Side-chain swaps in a minibinder against a transcriptional regulator

The site on this transcriptional regulator poses a mixed chemical problem. Its helices expose nonpolar surface that needs shielding from water, while nearby polar and charged groups need either water or a complementary partner. A two-helix binder of 64 residues has to suit both. All structures and outcomes here are computed by structure prediction, and nothing is measured in a laboratory.

Target sequence: MAQKRNLDLDKIIDQATELISKKGLTATTLPALAKELDVRSQSLYHYVSGRKQLLSLVGARRIKILRHELMNDLIGMSGRDALLKFADVVRDFLLSDPALSSILYHLNEYPKDAAINQEILDLIKMGERLNFKKESVISFHALIGAVLGYVFLDKSKSFGDETEDESNRNYHEMILRLVEPVPDLQQIGRK

Starting binder: SLSGMTVPEFKADLFGKVQLAVDVRLAAWKKKGGSPDSAEEVKKAIKKAFEIAQHWFELLKMLQ

Predicted complex (target, then binder):
Amino acid sequence: MAQKRNLDLDKIIDQATELISKKGLTATTLPALAKELDVRSQSLYHYVSGRKQLLSLVGARRIKILRHELMNDLIGMSGRDALLKFADVVRDFLLSDPALSSILYHLNEYPKDAAINQEILDLIKMGERLNFKKESVISFHALIGAVLGYVFLDKSKSFGDETEDESNRNYHEMILRLVEPVPDLQQIGRK
Amino acid sequence: SLSGMTVPEFKADLFGKVQLAVDVRLAAWKKKGGSPDSAEEVKKAIKKAFEIAQHWFELLKMLQ
Repeated sequence: MAQKRNLDLDKIIDQATELISKKGLTATTLPALAKELDVRSQSLYHYVSGRKQLLSLVGARRIKILRHELMNDLIGMSGRDALLKFADVVRDFLLSDPALSSILYHLNEYPKDAAINQEILDLIKMGERLNFKKESVISFHALIGAVLGYVFLDKSKSFGDETEDESNRNYHEMILRLVEPVPDLQQIGRK
Repeated sequence: SLSGMTVPEFKADLFGKVQLAVDVRLAAWKKKGGSPDSAEEVKKAIKKAFEIAQHWFELLKMLQ
């Protein structure tokens, strides 16, 4: 088939993403990927140096897609509404993307010069530009950290039987606390 | 400085926000009868959240 003779890095990354989603991160090895692509494992080494680099490239693509979705969804938004939308987009993306969330769970294992870390830096730079419009809003980087922390806890399954509605309310309550800093007692104490 | 903070202030803000996320999620879990004493996977998830926050902070320092 002509399509099988046209292996490229994009096809390799796409198939690896699919394999992680279907079979999990541990099962996604270069031999397993080669089998799915109907190529020899040796053919993959023309494009990647190994499994860790492959997974870094998968993560980098998923973060780039997330960043573009954020840019599109936040057009014309500002302030609190933009931060709430940002938090929802990121959570929904990570909950629906087993490949990225699995790779991010191991993020501290990648060298700083890995492709995934470069795309994370680009996401951070995008967030800094968004913060210029609302200087009184919390650090965008702290918001991302809290969102990632919450999502990893949500995906652990160890927290039991929270319904989707309960999870959404608890998440939004957390985000509201982050974007509306706890005021001093004077602000609350008109109460 | 990052978002108008010194580097130590930014680190404290970042880790404080992650702690808030953990506290919110733990409170919801305890309300439904969960127990940290028997929840090794919960402890691992919390530890991982802070490890990722540390990694994120180190990347931010590279923008300095």

Each design is made from, and compared with, the template, meaning the best binder so far. Swaps always name binder residues.

1. Problem: What does F10Y/I46K do to the starting binder? Solution: The modelled interaction stays about the same. Y10 rests against target H141 as phenylalanine does, and position 46 only grazes target L153 with either side chain. The starting binder remains the template.

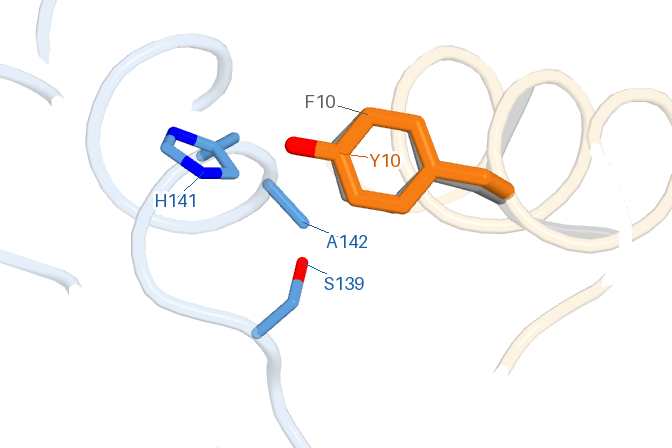
F10Y beside target S139, H141 and A142, with the old side chain gray, the new one orange and target residues blue. Each close-up shows one of several predicted models, with close polar atoms joined by dashes; some don't hold up in repeat predictions, and the text doesn't count them.

2. Problem: How does K17G, in helix 1, affect the complex? Solution: It is predicted to stabilize the complex greatly and gives the new template. K17 lies against target I138, A142 and L178, whereas glycine just skims target A142, G145 and A146. Binder D13 gains a hydrogen bond to target S139, and binder I46 reaches target F159. Glycine usually costs helix stability, but removing a long side chain opposite such small residues probably lets the helices sit closer.

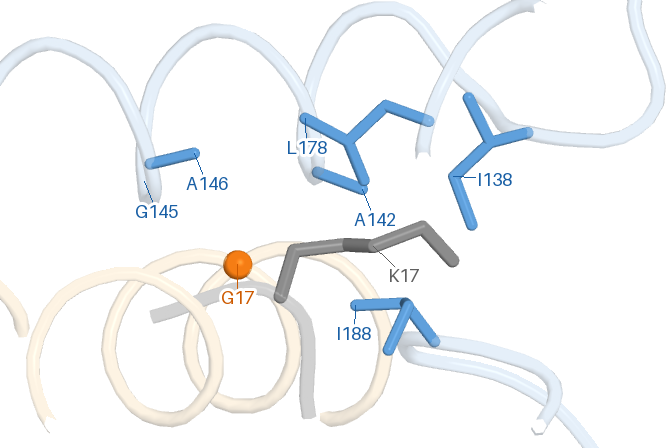
K17G near target I138, A142, G145, A146 and L178.

3. Problem: What follows from L14N/I46V? Solution: The pair is disfavored by the calculation and is dropped. L14 lightly brushes target H141, A142, I144 and G145, while N14 settles on H141. The shorter V46 loosens its contact with target F159, and binder D13 loses its hydrogen bond to target S139. A polar amide may suit this spot poorly, though either swap could be responsible.

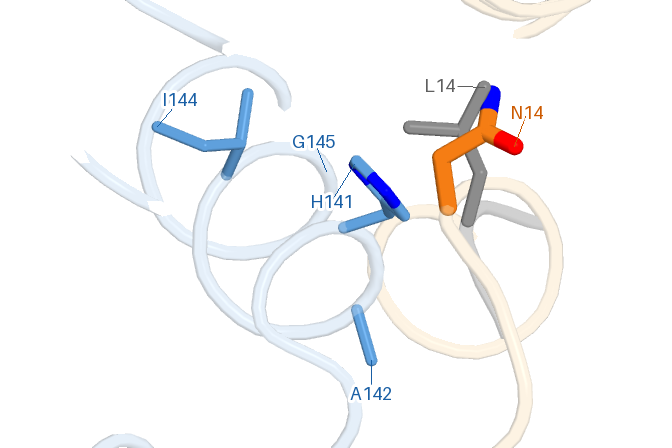
L14N facing target H141, A142, I144 and G145.

4. Problem: How does F10I/E41K fare? Solution: The modelled interaction gets stronger, and both swaps enter the template. I10 keeps the contact with target H141, so a ring seems unnecessary there. K41 preserves a backbone hydrogen bond to target S158 and now also leans on that residue. Lysine may suit this acidic loop better than glutamate, but the two swaps' effects cannot be separated.

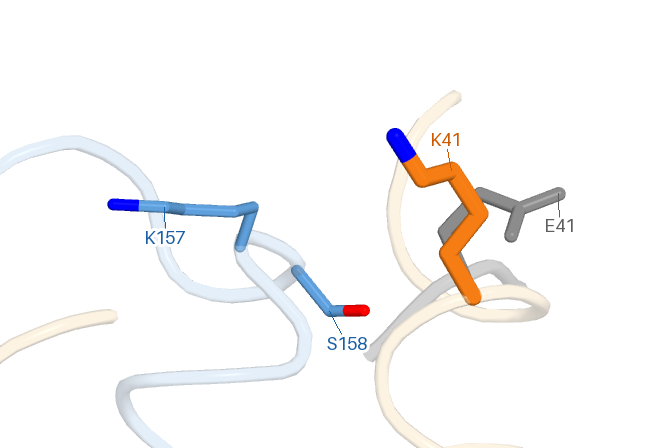
E41K next to target K157 and S158.

5. Problem: What is the effect of V24I/W56F? Solution: The calculation shows no clear preference, so the template stands. I24 meets target N170 and M174 just as valine does. F56 retains tryptophan's contacts with target I120, I124, I144 and L148 and adds L107, suggesting that either ring can cover this nonpolar patch.

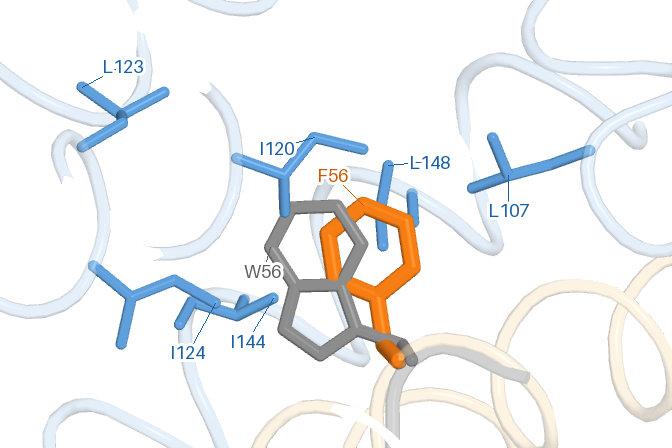
W56F among target L107, I120, I124, I144 and L148.

6. Problem: What happens with G17A/A49K? Solution: Predicted stability hardly changes, and neither swap is kept. A17 sits more fully on target A142, G145 and A146 than glycine does. A49 only grazes target L153, whereas K49 hydrogen-bonds to the target backbone at G149 and F152; meanwhile, binder V22 and R25 lose contact with L153. There seems to be room for a methyl group at position 17, unless the swaps offset each other.

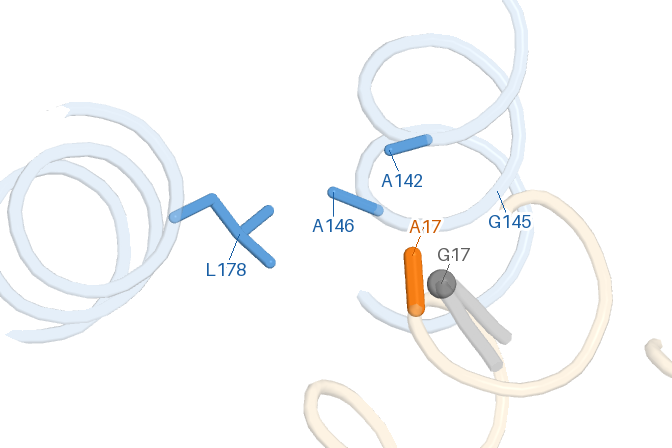
G17A opposite target A142, G145 and A146.

7. Problem: How does H55T/L60H compare with the template? Solution: The two are about level in the calculation, and the template stays. T55 still meets target L107 and N108 but lacks histidine's contact with K112 and hydrogen bond to N117. H60 keeps leucine's contacts with target I124 and H141 and adds a hydrogen bond to E128. The polar gain may balance the losses.

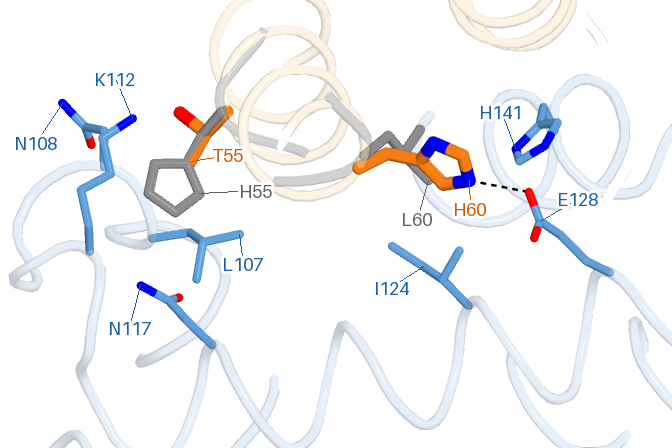
H55T/L60H with target L107, N108, K112, N117, I124, E128 and H141.

8. Problem: What does V18A/M62E change? Solution: The modelled interaction is about as strong as before, so neither swap is adopted. E62 turns methionine's faint contact with target K112 into a salt bridge. However, the smaller A18 draws back from target G145, and binder R25 loses its salt bridge to target D154. A new ion pair need not bring a net gain.

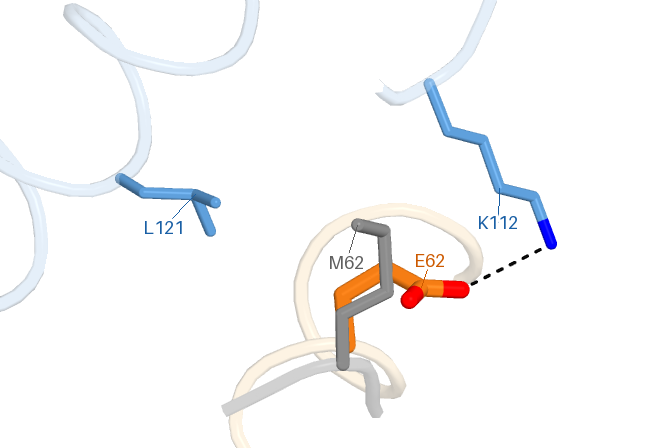
M62E near target K112 and L121.

9. Problem: What comes of K32N/W56F? Solution: The pair is predicted to be roughly neutral and is set aside. K32 forms a salt bridge with target E166 and a hydrogen bond to the backbone of D161, while N32 merely brushes E162. F56 trades target I124 for L107. The bonds from K32 may contribute little, perhaps because water competes for them.

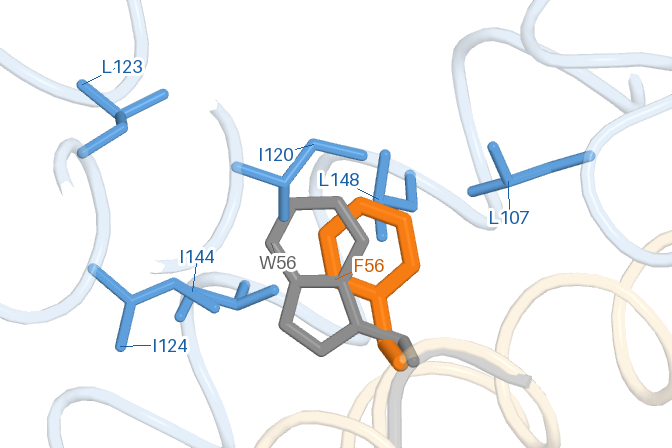
W56F against target L107, I120, I124, I144 and L148.

10. Problem: How does the complex respond to M5Q/I52W? Solution: Its predicted stability is much the same, leaving the template in place. In the binder's opening loop, Q5 largely gives up methionine's contacts with target S139 and H141. W52 keeps target F152 and exchanges Y105 for L148. The larger ring seems to fit, though binder K48 and H55 each lose a hydrogen bond.

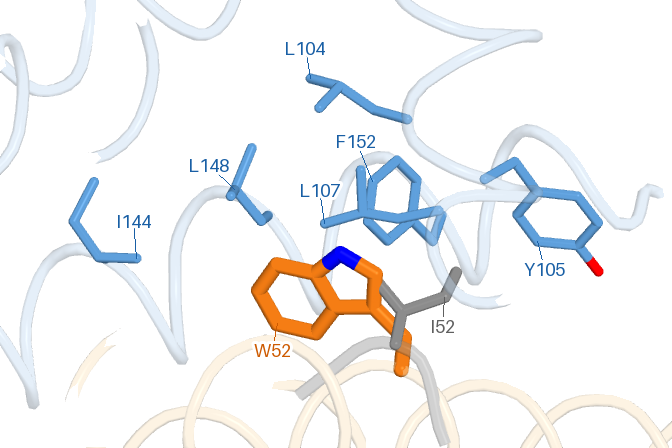
I52W beside target Y105, L148 and F152.

11. Problem: What does A45N do in helix 2? Solution: It is predicted to destabilize the complex, so alanine stays. A45 lightly touches target L153, S156, S158 and F159. N45 hydrogen-bonds to S156 and S158, but the bonds from binder K41 to target S158 and from binder K48 to target Y105 disappear. The larger amide probably disturbs a close fit, costing more than its new bonds return.

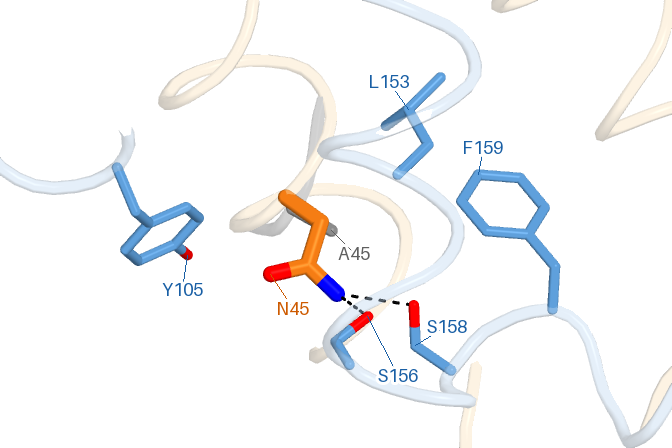
A45N near target Y105, L153, S156, S158 and F159.

12. Problem: Where does E51T/E58Y stand? Solution: It is neither favored nor disfavored by the calculation, and the template is unchanged. T51 makes fuller contact with target N108 than glutamate does, while Y58 loses most of the contact E58 makes with target K112. Neither glutamate appears essential.

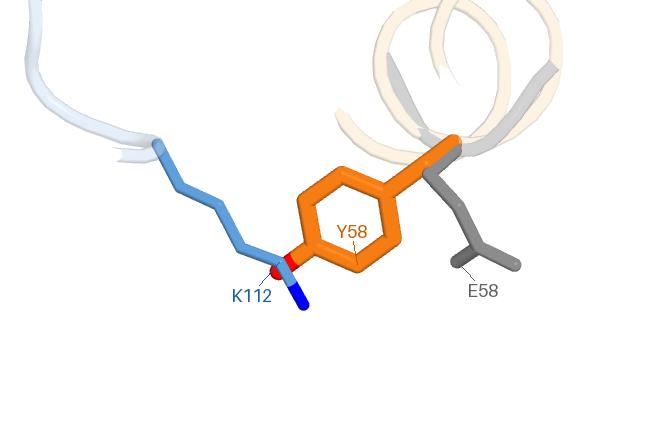
E58Y beside target K112.

13. Problem: What is the result of R25K/L60M? Solution: This design is favored by the calculation and becomes the template. Like arginine, K25 lies along target Y150, L153 and F159 and forms salt bridges with D154 and E162. M60, like leucine, meets target I124 and H141. Elsewhere, binder A45, W56 and L59 gain contacts with target F159, L123 and L121, respectively. Unbranched, flexible side chains may let the helices settle better, but the local contacts do not explain the gain or single out either swap.

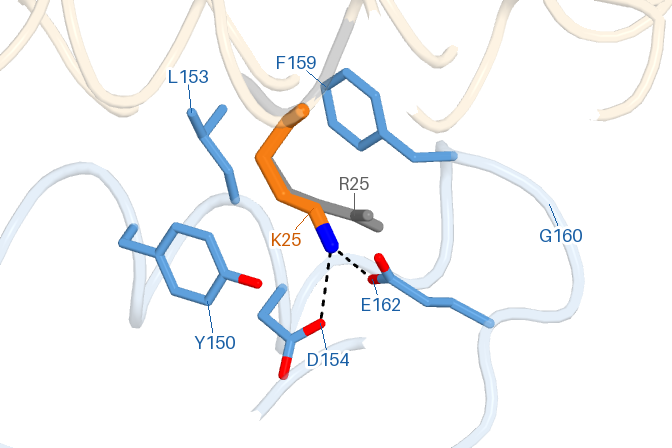
R25K among target Y150, L153, D154, F159 and E162.

14. Problem: How does D13E/K25A turn out? Solution: The modelled interaction gets weaker, and the template is retained. E13 still touches target H141 and A142 but lacks aspartate's hydrogen bond to S139. A25 keeps target L153 and F159 while losing Y150 and both salt bridges. Removing a positive charge from this acidic patch is a plausible cause, although the lost hydrogen bond may also matter.

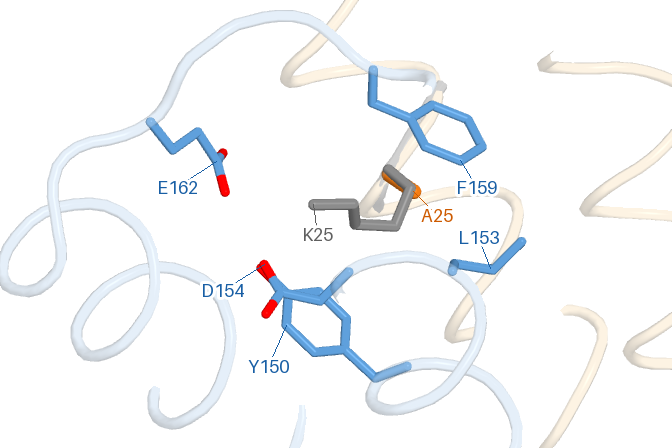
K25A with target Y150, L153, D154, F159 and E162.

15. Problem: What happens with L14R/K32N? Solution: The pair is predicted to destabilize the complex and is not carried forward. R14 replaces leucine's light, scattered contacts with a firmer one to target H141, which binder I10 no longer reaches. N32 loses the salt bridge to target E166 but hydrogen-bonds to the backbone of D161. Since K32N is tolerated in design 9, and design 3 also puts a polar residue at position 14, L14R is the likelier cause.

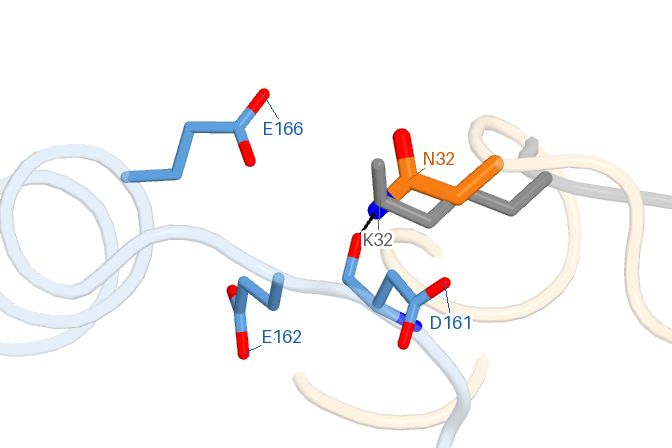
K32N near target D161, E162 and E166.

16. Problem: What does W56F do on its own? Solution: The modelled interaction is essentially unchanged, and tryptophan remains. F56 keeps target I120 and L148, gains L107, and gives up L123, I124 and I144. Together with designs 5 and 9, this suggests that the patch accepts either aromatic ring.

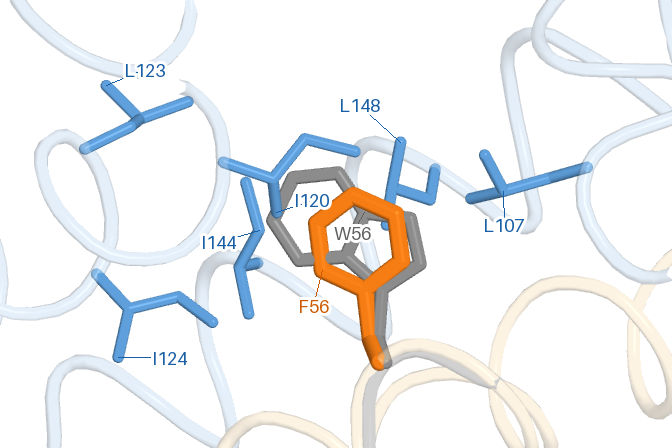
W56F surrounded by target L107, I120, L123, I124, I144 and L148.

The best binder overall is design 13, which carries F10I/K17G/R25K/E41K/L60M. The calculation strongly favors it over the start, and its interface is predicted with confidence.

Final binder: SLSGMTVPEIKADLFGGVQLAVDVKLAAWKKKGGSPDSAEKVKKAIKKAFEIAQHWFELMKMLQ

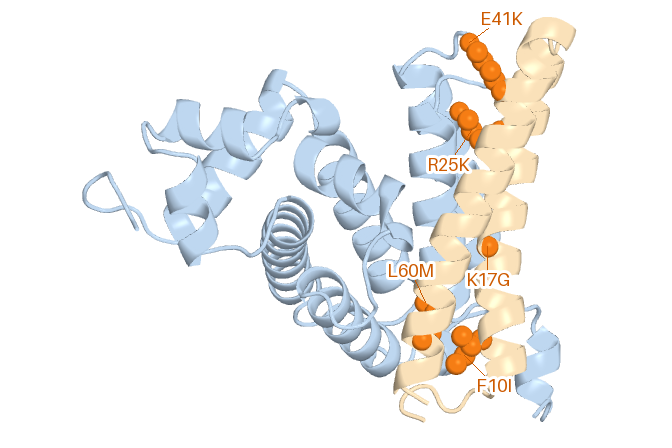
The whole final complex, with the target pale blue, the binder pale orange and side chains that differ from the start as orange spheres.

What does this target want from a binder? Above all, the predictions favor a tiny residue at binder position 17, opposite target A142, G145 and A146. Glycine gives the one large gain, and alanine appears tolerated. Nearby, the favored designs keep a nonpolar L14, a D13 that hydrogen-bonds to target S139, and I10 against target H141. They also have a long, positive side chain at position 25, whose stem covers target Y150, L153 and F159 while its tip pairs with D154 and E162.

On helix 2, the predictions favor keeping position 45 small and accept either tryptophan or phenylalanine at 56. Binder I52, L59, M60 and L63 extend that nonpolar face, and K41 sits at target S158. The gains involving positions 10, 25, 41 and 60 come from paired swaps, so their individual worth is uncertain.

The predictions argue against lysine at 17 and asparagine at 45 and, less directly, against polar residues at 14 or removing the charge at 25. An added hydrogen bond or salt bridge brings no predicted benefit in the designs where existing contacts are lost alongside it and the gain at 17 is already in place.